The target is an HTH hxlR-type domain-containing protein from Actinomycetes.

Target sequence: MDAMAAPGRPTTNRAPAGHGTPNDDTRDDDTRSNSTPGNGAPGDGGPGNGGPQACPITPVLDIVFSRWTTPILWTLNRFGRQRFVELNRNVGAITAKVLTQRLRQLERDGLVVRTYHPEVPPRVEYEISELGLSLAPLFAALTDWSEEHLPEVEHARAAFDAADG

Starting minibinder sequence: SPLSGEEQAKQRLLRRLEKKRKKLWAKVDVTRAKMRAVREKIRQSSDGGELRELYRELRKLKRRLKKLYEQILAVQKHIVRVRR

The predicted pose of the binder on its target:
């Protein structure tokens, strides 16, 4: 059973869950696992969040583990080159506004190739780049972990919630 | 509009590769369904002998899935290069 919280909001307030999300994530329920109080660093939550001993992969986390990066790249890898409407449908659960924003970011990062066809009306297609394809083994490993261990995570959550702790 | 012989050969290659991609993804789907079934049996079992067999089967399926993903990656790289 999915315990996924409702999607977050951009900085603009939106009706269904307009909680004034400061970032452009579709969800502001990006639950950070650092339950430890601030851990003493003066700047919390900003770039370089981990301080002087930050994990060496921190710069790629915003690329690789952005909320929608994996679903979008998975879908492009599975179904190939797609128009926006097809991709939006196949990813599911994402708004068109957020998909537009994420595709722009993925194109900027070199993970997605956008091809414009100057027809009337114009046709735009998206496909995974060779750089984007290099992430596929990582996503496969994450899929394996998720299918094997998500029931354990959900069990732990239920136990925690039942203990009110 | 008439395609050159080279362009026609390129389009035939792309169709063949895309068909192979679709077949490989179908095999992934079947393999993942088998893995889900094995994981469910593991969750329901308390017999050590049965659990050893189920974990052996799960490892075998994981290896097959890894090979399928490697084959898909190779096909996708080929498609990207041909379309370039």
């Amino acid at each position: 059973m999915d315990a996924m919280a409702a999607p977050g909001r951009p900085t603009t307030n939106r009706a269904p869950a307009g909680h004034g999300t400061p970032n452009d994530d579709t969800r502001d329920d990006d639950t950070r696992s650092n339950s430890t109080p601030g851990n003493g660093a003066p700047g919390d939550g900003g770039p370089g969040n981990g301080g002087p001993q930050a994990c060496p992969i921190t710069p790629v986390l915003d690329i690789v583990f952005s909320r929608w990066t994996t679903p979008i790249l998975w879908t492009l890898n599975r179904f190939g080159r797609q128009r926006f409407v097809e991709l939006n449908r196949n990813v599911g659960a994402i708004t068109a506004k957020v998909l537009t924003q994420r595709l722009r970011q993925l194109e900027r990062d070199g993970l997605v190739v956008r091809t414009y066809h100057p027809e009337v009306p114009p046709r735009v297609e998206y496909e995974i780049s060779e750089l984007g394809l290099s992430l596929a083994p990582l996503f496969a490993a994450l899929t394996d972990w998720s299918e094997e261990h998500l029931p354990e995570v959900e069990h732990a959550r239920a136990a925690f919630d039942a203990a009110d702790g | 509009s008439p395609l050159s012989g080279e362009e026609q050969a390129k389009q035939r290659l792309l169709r063949r590769l895309e068909k192979k991609r679709k077949k490989l993804w179908a095999k992934v789907d079947v393999t993942r369904a088998k893995m889900r079934a094995v994981r469910e049996k593991i969750r329901q079992s308390s017999d050590g002998g049965e659990l050893r067999e189920l974990y052996r089967e799960l490892r075998k399926l994981k290896r097959r899935l890894k090979k399928l993903y490697e084959q898909i990656l190779a096909v996708q790289k080929h498609i990207v290069r041909v379309r370039r």

All structures and changes in binding described here are computed predictions, unconfirmed by measurement.

The first step makes S45T and K77L, and the pair ranks higher than the starting design. On the binder's second helix, Lys77 only grazes the target's Glu130 and Leu133, whereas leucine packs against both. Binder Arg39 also gains a salt bridge to target Asp144. Position 45 lies in a loop with no lasting target contact, so the better nonpolar fit at 77 is the likelier cause. Both substitutions are kept.

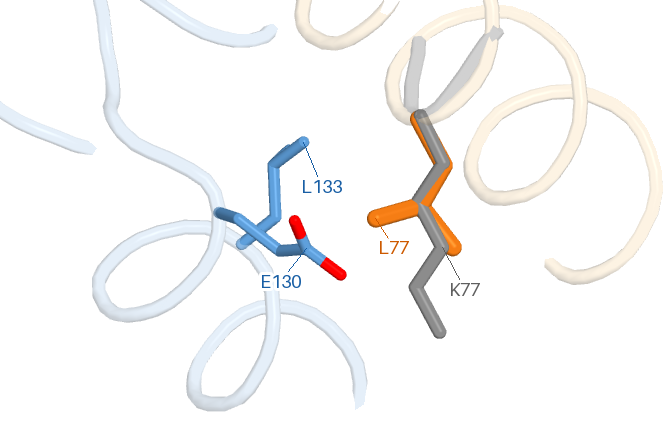
K77L beside target Glu130 and Leu133, with the old side chain in gray, the new one in orange and target residues in blue. The close-ups each come from a single predicted structure, whose polar contacts are dashed; the text goes by what most predictions agree on, which may be fewer bonds.

Next come R21L and K60E, which the calculation disfavors. Arg21, on the first helix, brushes the target from Asn77 to Gly80. Leucine gives up that touch, and nearby binder Trp25 stops packing on target Trp74. Position 60 makes no steady contact either way. The disturbed packing or the reduced positive charge may be responsible, and both substitutions are dropped.

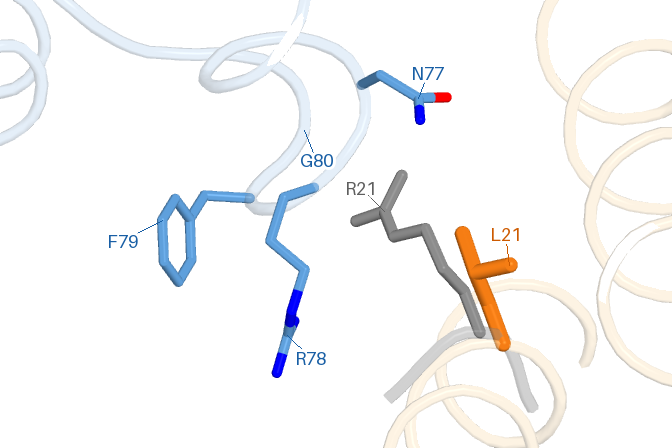
R21L with target Asn77, Arg78, Phe79 and Gly80.

With W25E, V80Y and R83N, the design ranks far lower than the best design so far and is set aside. The variant cannot be placed reliably on the target, so only the old contacts offer clues. Trp25 lies against target Trp74, Asn77 and Arg78, a broad surface that glutamate is poorly suited to cover. Val80 rests on target Glu130, where tyrosine may be too bulky, and Arg83 forms a salt bridge with target Glu127 that neutral asparagine cannot make.

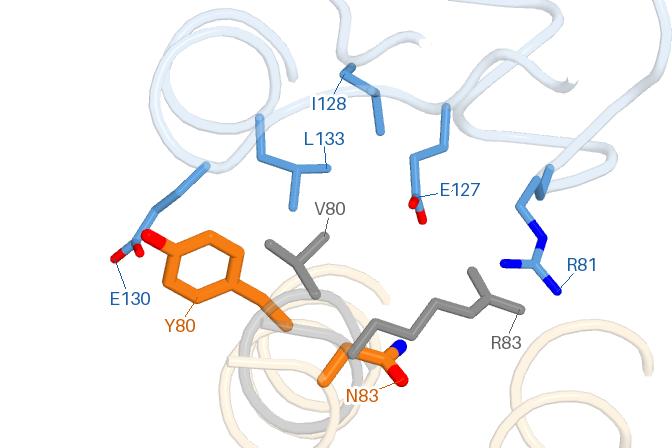
V80Y and R83N laid onto the earlier pose, near target Arg81, Glu127 and Glu130.

The fourth step, D29A with L77V and R81N, is strongly disfavored and yields no trustworthy binding pose. It removes the charges that pair binder Asp29 with target Arg78 and binder Arg81 with target Glu130, and it shortens the side chain facing target Leu133. Any of these losses could matter, and none of the substitutions is kept.

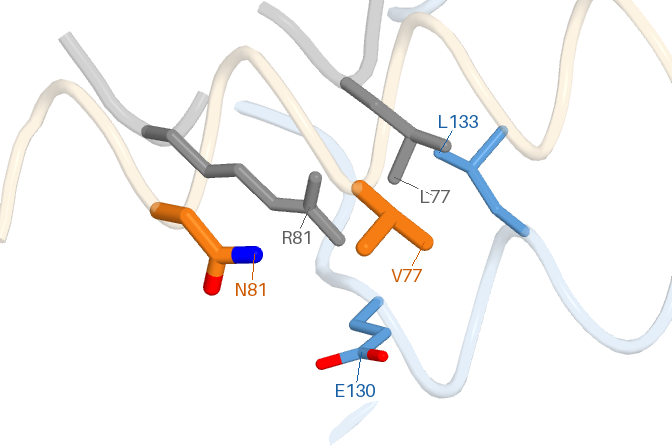
L77V and R81N with target Glu130 and Leu133.

Y69W and L77I together leave the ranking about the same. On the second helix, tryptophan covers target Trp74 and Ala140 as Tyr69 does, so the larger ring finds no new partner. Isoleucine, which branches closer to the backbone than leucine, only skims target Glu130 and Leu133, and the bridge from binder Arg39 to target Asp144 disappears. These losses are either minor here or offset by the tryptophan. The best design so far stands.

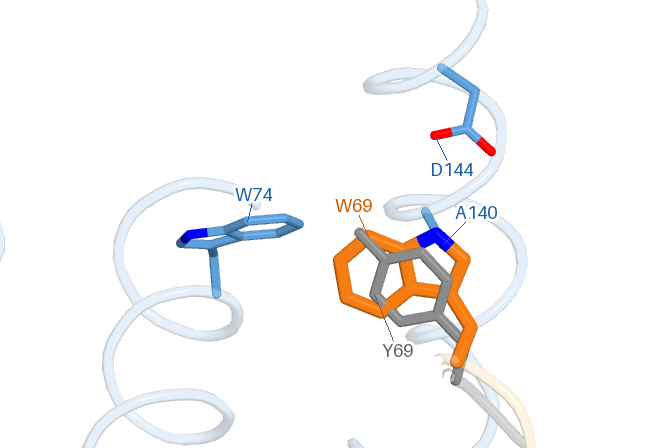
Y69W with target Trp74, Ala140 and Asp144.

Pairing Y69N with R81M ranks lower. Asparagine loses target Trp74 and scarcely reaches Ala140, while methionine cannot keep the salt bridge to target Glu130. Elsewhere, binder Trp25, Arg39 and Gln76 lose contacts with target Trp74, Asp144 and the Asn77 backbone, respectively. New links from binder Arg21 to the target backbone and from binder Arg32 to target Asp144 apparently do not compensate. The cost cannot be assigned to one substitution, and both are discarded.

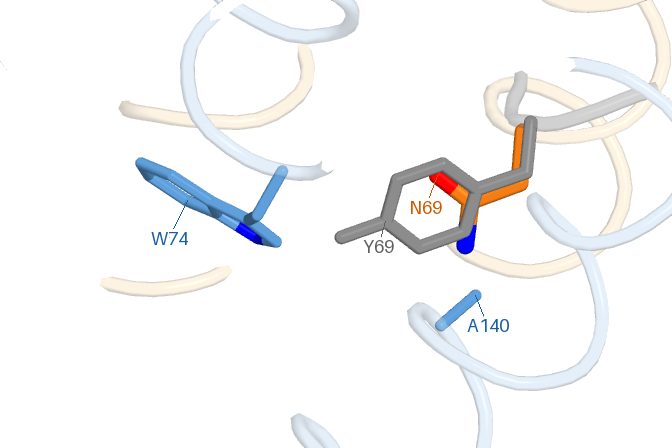
Y69N with target Trp74 and Ala140.

The seventh step combines R43M, K62W and R83E, and the calculation strongly disfavors it. No dependable pose emerges. Beforehand, Arg43 leans on target Pro151, while Lys62 and Arg83 pair with target Glu148 and Glu127. Removing these positive charges, and putting a negative one near Glu127, plausibly spoils the match to an acidic surface, even though it ends the like-charge encounter between binder Arg83 and target Arg81. Nothing is carried forward.

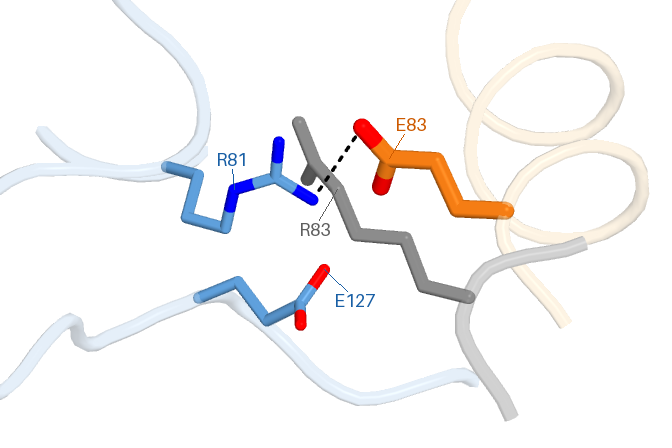
R83E with target Arg81 and Glu127.

D29Q and R32N, about a turn apart on the first helix, rank far lower and are also dropped. Asp29 and Arg32 meet opposite charges on target Arg78 and Glu147. Their amide replacements can form hydrogen bonds but not salt bridges. The variant's placement is uncertain, but the result suggests that polarity alone is insufficient at one or both positions.

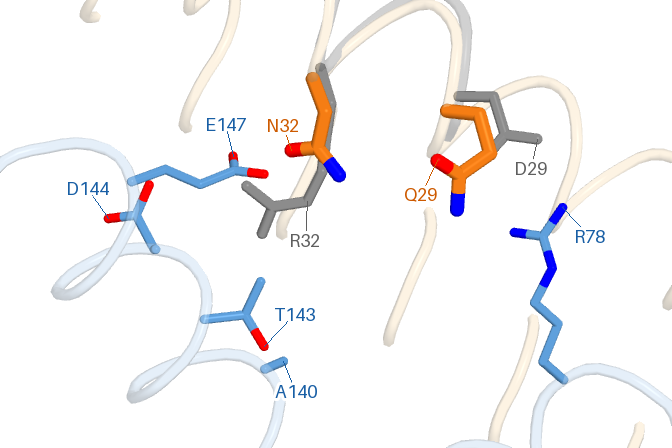
D29Q and R32N laid onto the earlier pose, near target Arg78, Asp144 and Glu147.

A step making W25F, R32P and R39V is heavily disfavored, again without a credible pose. Phenylalanine offers target Trp74, Asn77 and Arg78 a smaller ring, and valine cannot reproduce the bridges from Arg39 to target Asp144 and Glu148. Proline removes the charge facing target Glu147 and, lacking a backbone amide hydrogen, may distort the first helix. These effects cannot be separated, and the best design so far is unchanged.

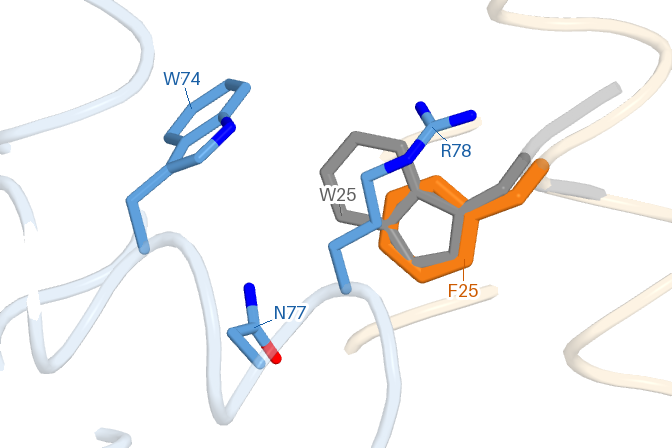
W25F laid onto the earlier pose, with target Trp74, Asn77 and Arg78.

The tenth step, R39Y with Q76N, is favored by the calculation. Tyrosine gives up the salt bridges of Arg39 but still packs on target Glu148 and hydrogen-bonds to it, so charge seems dispensable here. The shorter Asn76 keeps the hydrogen bonds to target Asn77, including its backbone, and the packing on target Leu133. Making the same contacts with a less flexible side chain may help, though neither substitution is tested alone. This becomes the best design so far.

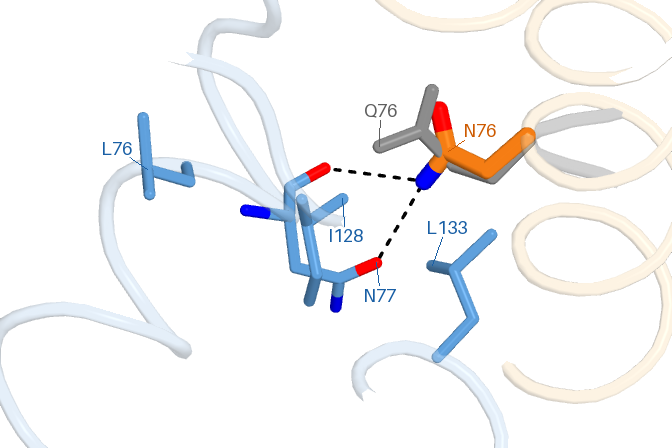
Q76N with target Leu76, Asn77, Ile128 and Leu133.

Introducing Y69W, L73M and L77F along the second helix makes the design rank lower. Trp69 retains the contacts with target Trp74 and Ala140, but Met73 packs on target Pro137 in place of Leu133, and Phe77 holds only target Glu130. Uncovering the nonpolar Leu133 is a reasonable explanation, and the variant is not kept.

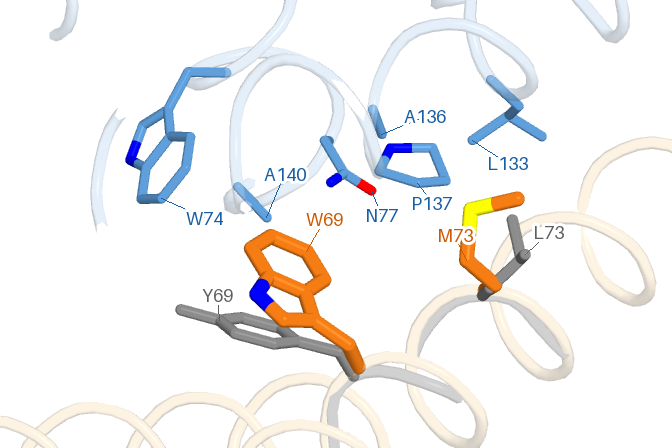
Y69W and L73M, with the old binder laid onto the new pose, near target Trp74, Leu133, Pro137 and Ala140.

When Y69E accompanies L77F, the design ranks about level with the best design so far and is not adopted. With binder Leu73 in place, Phe77 reaches both target Glu130 and Leu133. Glu69 loses the aromatic packing and sits near the like-charged target Asp144, and binder Trp25 slips off target Asn77. However, binder Arg32 gains packing on target Thr143 and a salt bridge to Asp144, which may balance those costs.

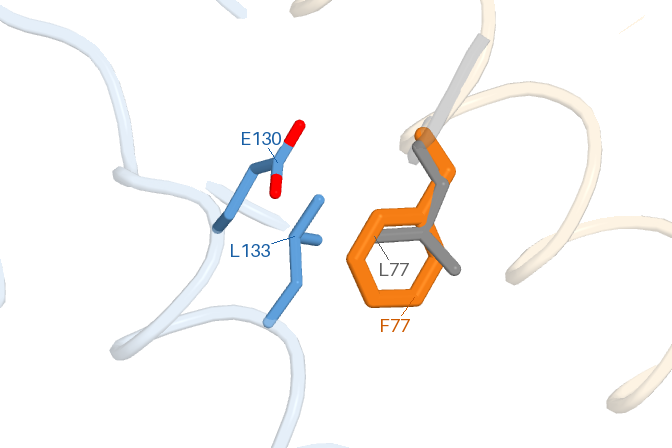
L77F with target Glu130 and Leu133.

T45S, N76Q and L77I together rank far lower and are discarded. Loop position 45 remains out of contact, Gln76 has the same partners as asparagine, and Ile77 again makes only glancing contact with target Glu130 and Leu133. Looser packing may contribute, but the same residues were tolerated in the fifth step, so the contacts do not explain the size of the drop.

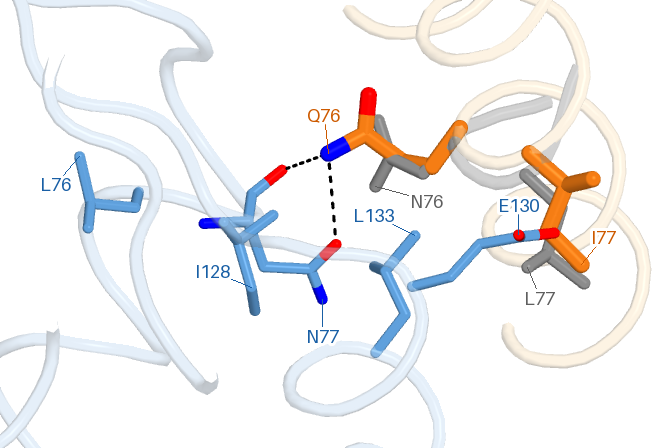
N76Q and L77I with target Asn77, Glu130 and Leu133.

The combination of L14I, K23R and Y69E ranks higher, and all are carried forward. Positions 14 and 23, on the first helix, have no stable target contact before or after. Glu69 repeats its earlier trade: it leaves target Trp74 and Ala140 for a spot near Asp144, binder Trp25 loses target Asn77, and binder Arg32 engages target Thr143 and Asp144. The glutamate may help position that arginine. Since the same rearrangement brought no gain alongside L77F, retaining Leu77 or changing the first helix may also matter.

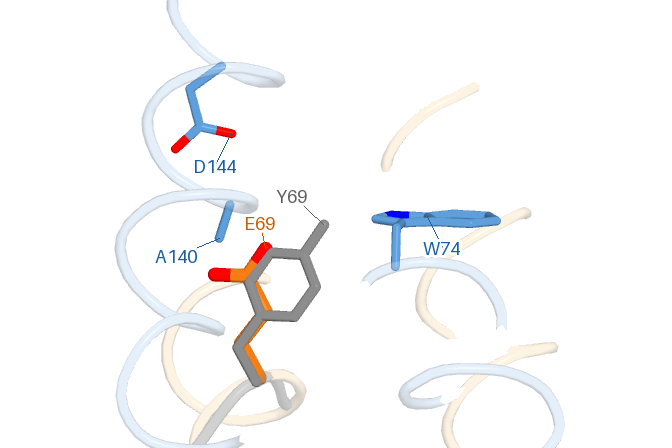
Y69E with target Trp74, Ala140 and Asp144.

R36H, E69I and L73V are disfavored by the calculation and dropped. Histidine loses the packing and salt bridge that Arg36 makes with target Glu147, Ile69 finds no steady partner, and the shorter Val73 only brushes target Leu133 and Ala136. The binder shifts, bringing its Trp25 back onto target Asn77 but taking its Arg32 off target Thr143 and Asp144. Lost reach at 36 and 73 may matter, as may the loss of Glu69.

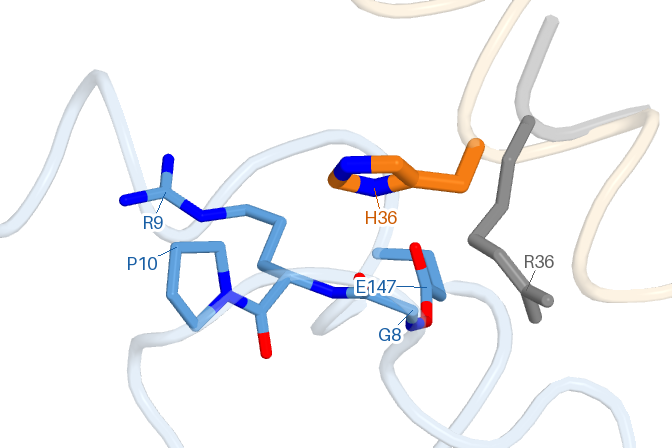
R36H with target Glu147, Gly8, Arg9 and Pro10.

The best design overall comes from the fourteenth step and carries L14I, K23R, R39Y, S45T, Y69E, Q76N and K77L. It ranks far higher than the start, and its interface is predicted with confidence.

Final sequence: SPLSGEEQAKQRLIRRLEKKRKRLWAKVDVTRAKMRAVYEKIRQTSDGGELRELYRELRKLKRRLKKLEEQILAVNLHIVRVRR

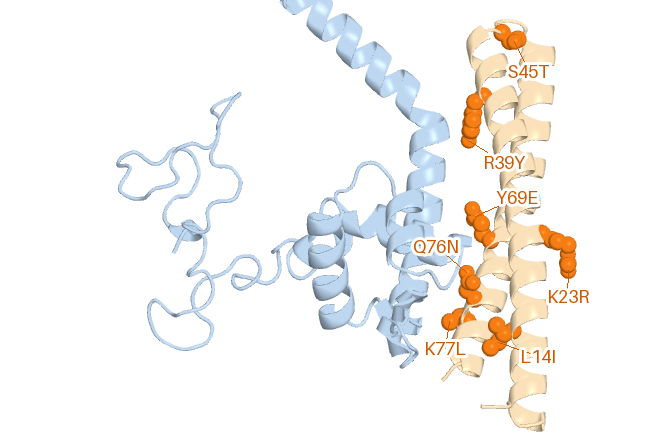
The final complex, with the target in pale blue, the binder in pale orange and side chains that differ from the start as orange spheres.

The predictions favor a binder that answers this target's acidic residues with long, positive side chains: Arg32 for target Asp144 and Glu147, Arg36 for Glu147, Lys62 for Glu148, Arg81 for Glu130 and Arg83 for Glu127. Binder Asp29 supplies the opposite charge for target Arg78, while the broad ring of Trp25 covers Arg78 and Trp74. Around target Leu133, the preferred arrangement is leucine at 73 and 77, with Asn76 hydrogen-bonding to target Asn77 and Val80 resting on target Glu130. Binder Tyr39 and Arg43 extend the packing over target Glu147, Glu148 and Pro151, and position 69 need not be aromatic.

The calculation disfavors stripping several salt bridges at once and generally disfavors loosening the packing on target Leu133. Replacing Trp25 or putting proline in the first helix also looks risky. Because every step combines substitutions, these patterns are better supported than a verdict on any single residue.